# Mutating a nanobody against a cupin domain protein

An arginine on a glycine-rich loop of the target stands out at this site, where it meets a tyrosine, a serine and an aspartate of the starting nanobody (VHH). The target is a cupin domain-containing protein from Caulobacteraceae.

Target sequence: MTMIALKAGVAVPELTAWGSPETMGGATLEGDVQISGRTLLGTGRSRQSAGWYAATKGRFRLVYPFQEYATLIEGSLSLTDEATGETVWFEPGDSWIIPKGTPMIWEIHDERAVKHFMVSFDDL

Starting nanobody: EVQLVESGGGLVEAGGSLRLSCVASGLNFEVRNMAWFRQVPGQEREFVSHIDADDGDTYYADSVKGRFTISRDNAKNAMYLQMNELKPDDTAVYYCAAAQVPQLGSDYEEDFGFWGQGTQVTVSS

All structures and changes in binding described here come from computation, not from experiment. Each candidate is made from the baseline, the best design so far, and compared with it. Numbering runs sequentially along each chain and follows no antibody scheme.

## F114->R

What happens when arginine replaces this CDR3 phenylalanine? The modelled interaction gets weaker, and the baseline stays. F114 rests against target T23, whereas the arginine only grazes target E22. A nearby opposite charge is apparently a poor exchange for the ring's packing.

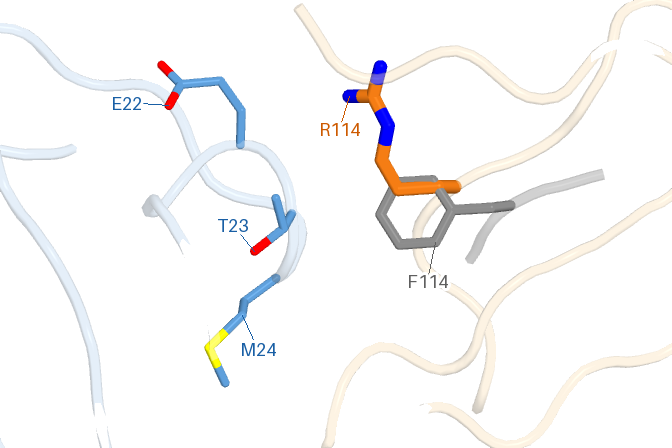
F114->R beside target E22, T23 and M24, with the old side chain gray, the new one orange and target residues blue. Dashes in these pictures mark polar contacts in a single prediction; a bond that most other predictions lack is treated as absent in the text.

## A99->P

How does a proline near the start of CDR3 fare? It strengthens the modelled interaction and joins the baseline. Neither alanine nor proline keeps a contact with the target here. Elsewhere, binder V31 gains packing against target T16, and binder S106 forms a backbone hydrogen bond with target S46. Binder R32 loses its bond to target W18, and binder L104 leaves target S46 and Q48. Proline may stiffen the loop in a useful shape, but the contacts do not settle the cause.

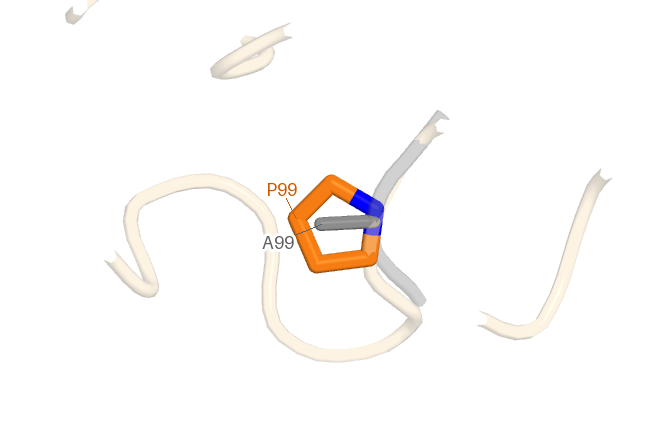
A99->P, with no target residue near enough to be drawn.

## E110->W

What does tryptophan do in place of this CDR3 glutamate? The modelled interaction weakens, so E110 is kept. The glutamate lies against target R47 and forms a salt bridge with it, while tryptophan finds no lasting partner. A new backbone bond between binder G105 and target R45 seems too little to repay the lost charge pair.

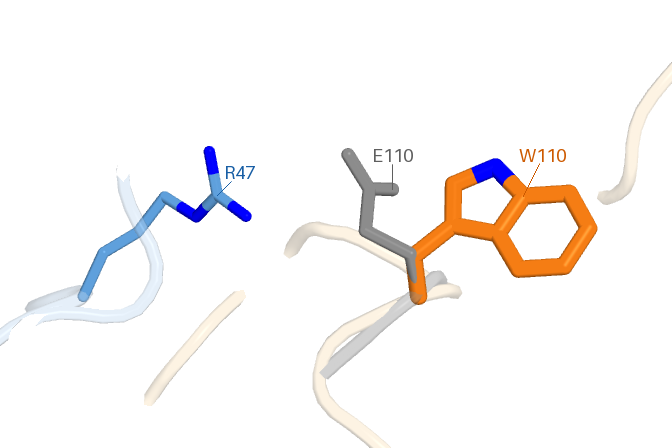
E110->W with target R47.

## H50->Q

What follows from exchanging this CDR2 histidine for glutamine? The modelled interaction gets stronger, and Q50 is carried forward with P99. Histidine only brushes target G44 and R45, but glutamine hydrogen-bonds to R45 and to the backbone of G44. Its flexible amide probably reaches partners that the ring cannot. Nearby contacts shift too: binder Q103 gains a backbone bond with target G44, while binder S106 loses its bond with target S46.

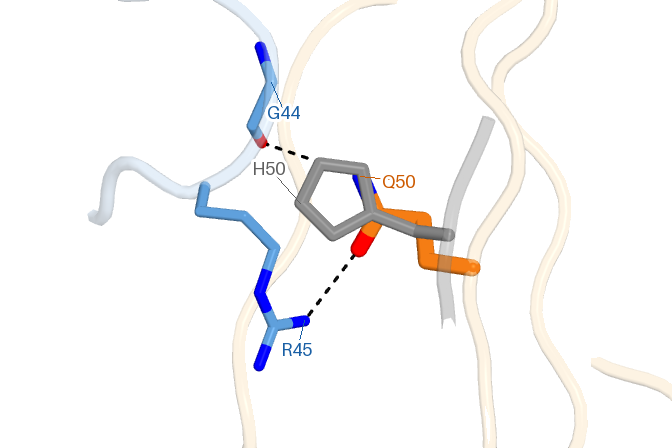
H50->Q with target G44 and R45.

## D111->G

What if this CDR3 aspartate loses its side chain? The candidate has a much weaker modelled interaction and is dropped. D111 forms a salt bridge with target R47 and sits against target F121. Glycine loses the bridge and hardly reaches the ring, and binder V101 also parts from F121. As with binder E110, an acid facing R47 appears valuable, and glycine may also loosen the loop.

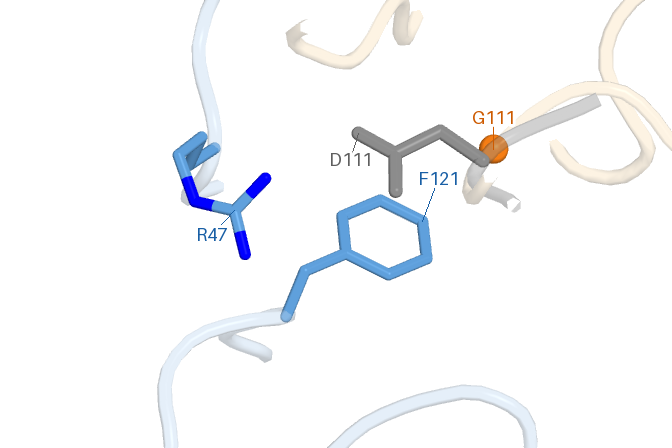
D111->G with target R47 and F121.

## Y59->R

How does arginine compare with tyrosine at this CDR2 position? It makes the modelled interaction weaker, and Y59 stays. Both side chains lie against target R45, but arginine brings a positive charge close to another. Binder Q50 loses its hydrogen bonds to target G44 and R45, and binder F47 loses its packing against R45. Charge repulsion is the likely source of the disturbance.

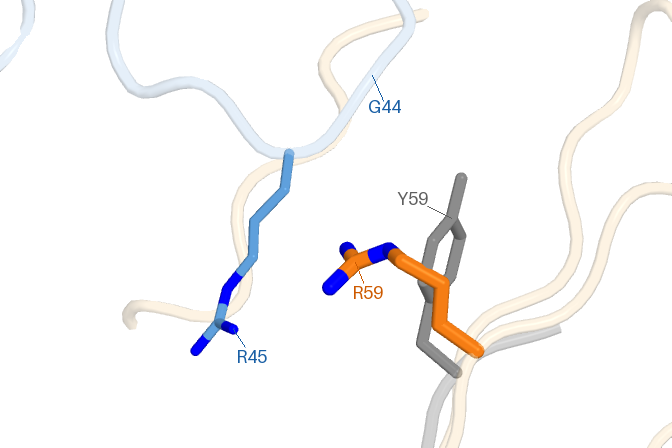
Y59->R with target G44 and R45.

## G105->R

What comes of putting arginine at this CDR3 glycine? The modelled interaction becomes far weaker, so the glycine remains. G105 hydrogen-bonds to target G44 and S46, backbone to backbone. With arginine, the binder cannot be placed reliably, leaving no new contacts to interpret. The close approach of the two backbones may leave no room for a side chain.

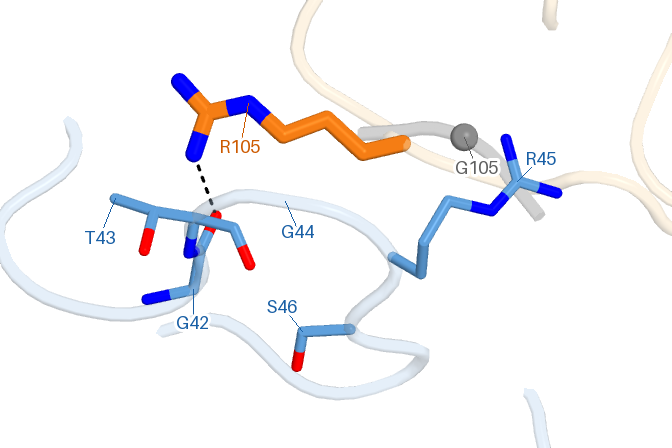
G105->R with the target loop from G42 to S46.

## L27->A

What is the effect of trimming this CDR1 leucine to alanine? A weaker modelled interaction results, and the baseline is unchanged. Leucine presses against target T23, which alanine can scarcely reach. The longer side chain probably supplies useful nonpolar contact with the threonine.

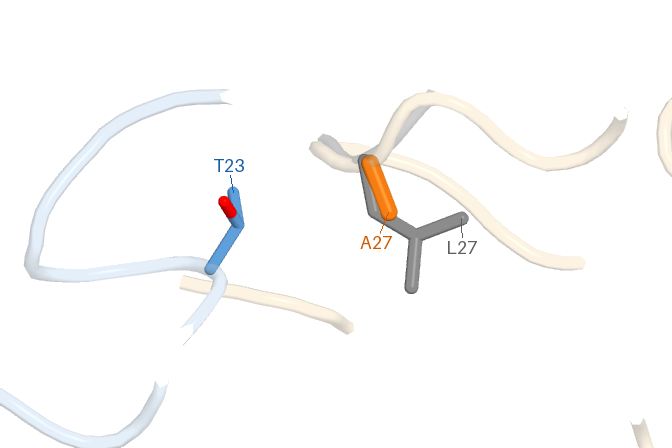
L27->A with target T23.

## L27->E

And if the same leucine becomes glutamate? The modelled interaction gets much weaker, and L27 is retained. The packing against target T23 disappears, with no stable contact to replace it. Together with the alanine result, this suggests that the position needs nonpolar bulk, and that a charge adds a cost of its own.

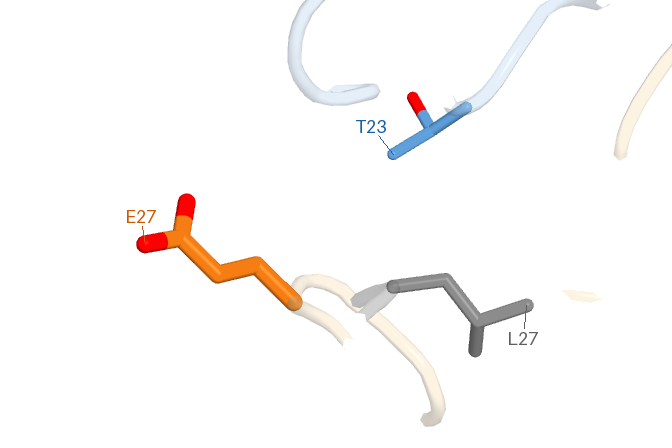
L27->E with target T23.

## L104->D

What happens when aspartate replaces this CDR3 leucine? The modelled interaction grows stronger, and D104 enters the baseline alongside P99 and Q50. Leucine touches target G42, T43, S46, Q48, S49 and F121, a mostly polar group. Aspartate trades that packing for a hydrogen bond to S49.

Meanwhile, binder Q103 gains a bond to the backbone of target T39, binder Q100 meets target G25, and binder V101 exchanges target F121 for W18. A small polar residue may suit these surroundings and let its neighbours settle.

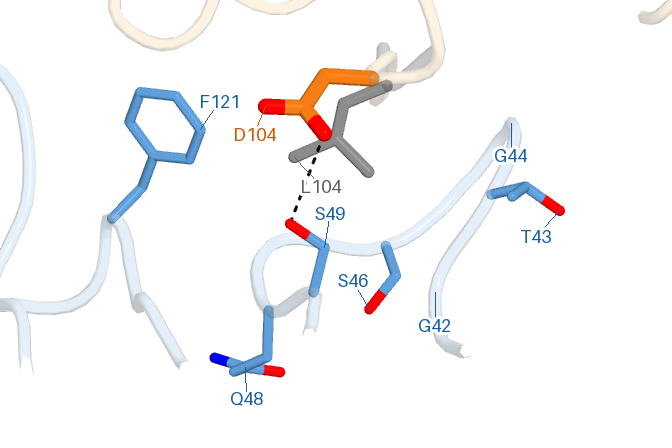
L104->D with target G42, T43, G44, S46, Q48, S49 and F121.

## D104->N

How does the neutral counterpart of that aspartate behave? With asparagine the modelled interaction is weaker, so D104 stays. The hydrogen bond moves from target S49 to the backbone of target S46, and binder Q100 leaves target M24 and G25 for F121. Since the two side chains are similar in size, aspartate's advantage probably lies in its charge or its bond to S49.

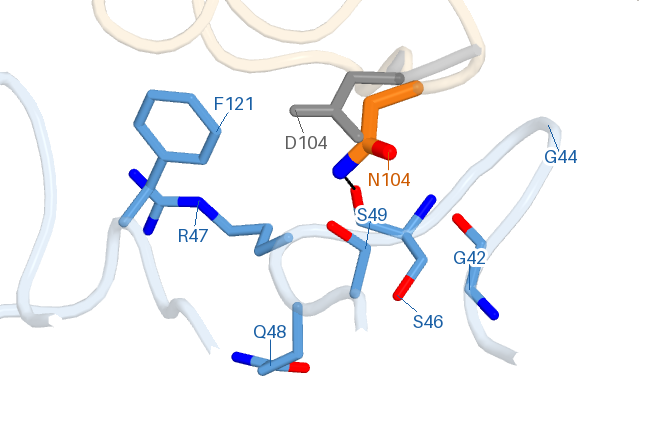
D104->N with nearby target residues including S46, S49 and F121.

## S106->G

What does changing this CDR3 serine to glycine do? It weakens the modelled interaction and is not kept. The backbone hydrogen bond to target R45 survives, and glycine adds another with target G44. However, binder D104 loses its bond to target S49, and binder G105 its bond to target S46. Added flexibility may unsettle the neighbours enough to outweigh the local gain.

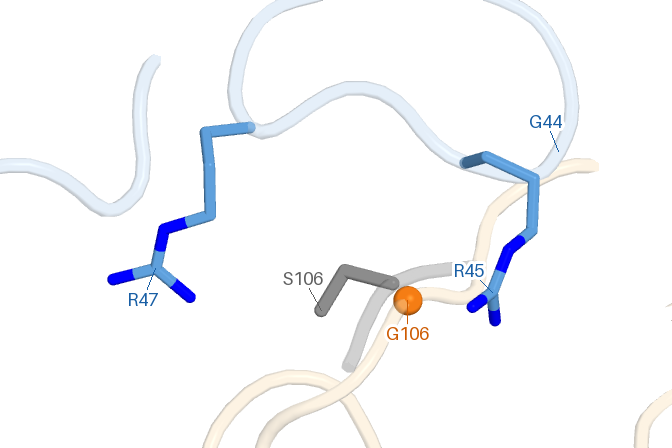
S106->G with target G44, R45 and R47.

## Y59->V

How does valine fare in place of the CDR2 tyrosine? The modelled interaction stays about the same, and the baseline keeps Y59. Like tyrosine, valine rests against target R45, so an aromatic ring seems unnecessary. Binder Q50 loses its bond to R45, while binder G105 switches a backbone bond from target G44 to R45.

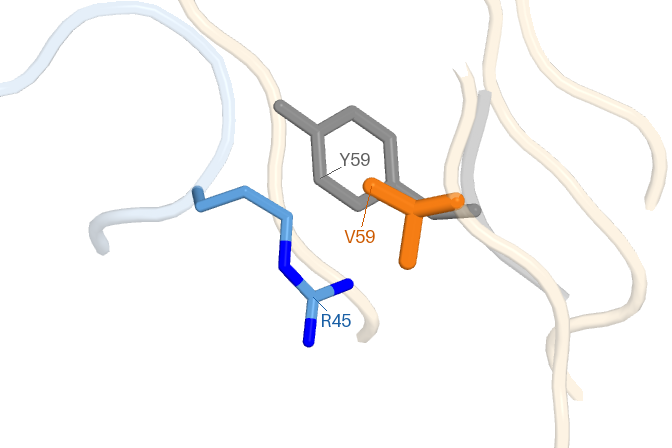
Y59->V with target R45.

## P102->R

What if this CDR3 proline becomes arginine? The modelled interaction is far weaker, and P102 remains. Proline nestles against target W18 and M24. With arginine the binder adopts a different pose, in which the new residue bonds to the backbone of target T43, G44 and S46 and touches F121. These contacts apparently cannot replace the original nonpolar fit and loop shape.

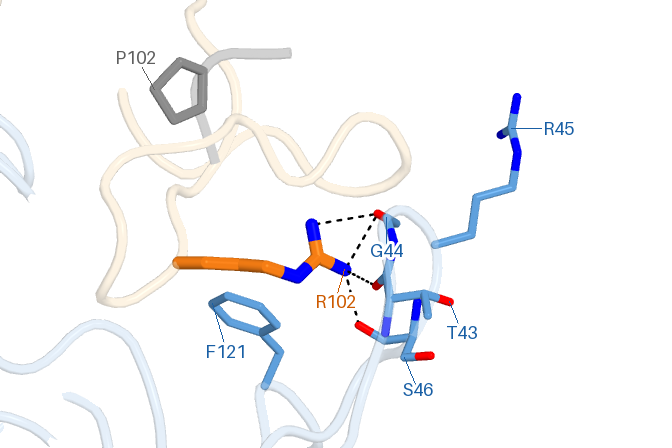
P102->R, with the old binder laid onto the new pose, beside target T43, G44, R45, S46 and F121.

## Y59->Q

What about glutamine at binder position 59? There is little change in the modelled interaction, and tyrosine again stays. Glutamine preserves the packing against target R45, although binder F47 loses its packing there and binder Q50 and S106 lose their hydrogen bonds to it. Of the replacements tried, only arginine is penalised, which points to positive charge as the problem.

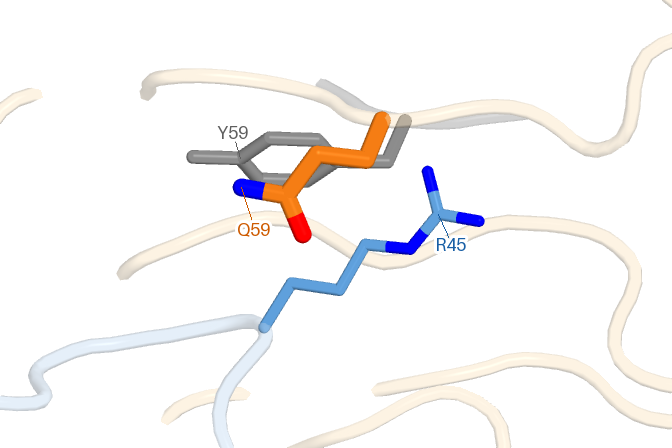
Y59->Q with target R45.

## G105->D

How does aspartate fare at binder G105? The modelled interaction gets much weaker, and the baseline stands. Glycine pairs its backbone with target G44 and S46, whereas this candidate yields no trustworthy arrangement of the complex. Both charges now give the same result, so the likely issue is space, or a backbone shape that glycine adopts most easily.

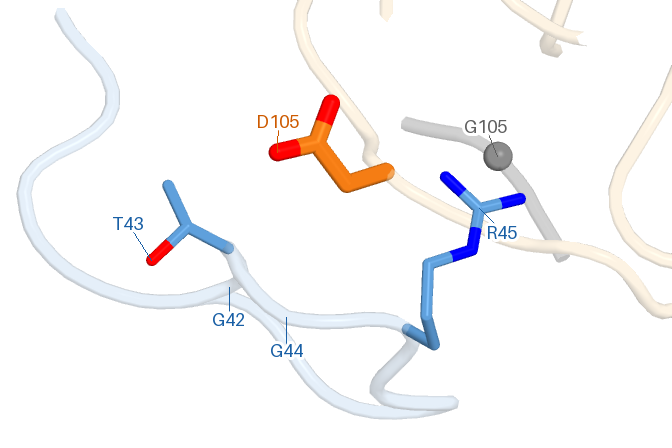
G105->D with target G42, T43, G44 and R45.

## H50->Q + A99->P + L104->D

The best design carries these three mutations. Its modelled interaction is far stronger than that of the starting nanobody, and its interface is predicted with confidence.

Final nanobody: EVQLVESGGGLVEAGGSLRLSCVASGLNFEVRNMAWFRQVPGQEREFVSQIDADDGDTYYADSVKGRFTISRDNAKNAMYLQMNELKPDDTAVYYCAAPQVPQDGSDYEEDFGFWGQGTQVTVSS

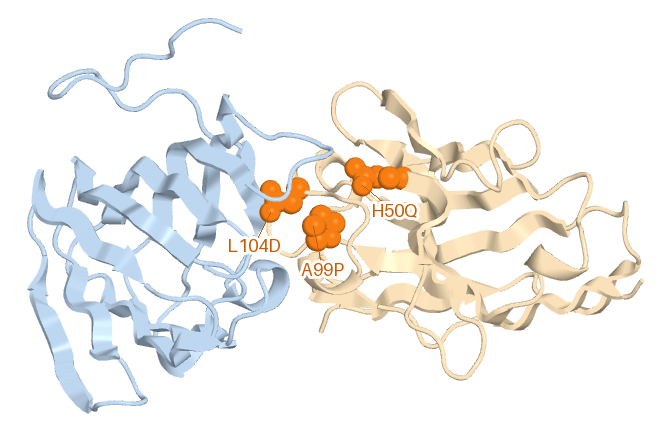
The whole final complex, with the target pale blue, the binder pale orange and the side chains from H50->Q + A99->P + L104->D as orange spheres.

## What this target wants from a binder

Along the target stretch from G42 to S49, the predictions favor polar and acidic partners. Binder D107 pairs with target R45, binder E110 and D111 with target R47, and binder D104 with target S49. Binder Q50 adds hydrogen bonds to target G44 and R45, while binder G105 lets the backbones meet. Proline at binder position 99 and serine at 106 appear to support the shape of CDR3.

Around target W18, T23 and M24, the predictions favor nonpolar packing, supplied by binder L27, P102 and F114. Binder position 59 is more tolerant, accepting tyrosine, valine or glutamine about equally.

The changes predicted to be worth avoiding in the binder are charged residues at those nonpolar positions, trimming L27, a positive charge at 59, removing either acid facing target R47, and replacing G105.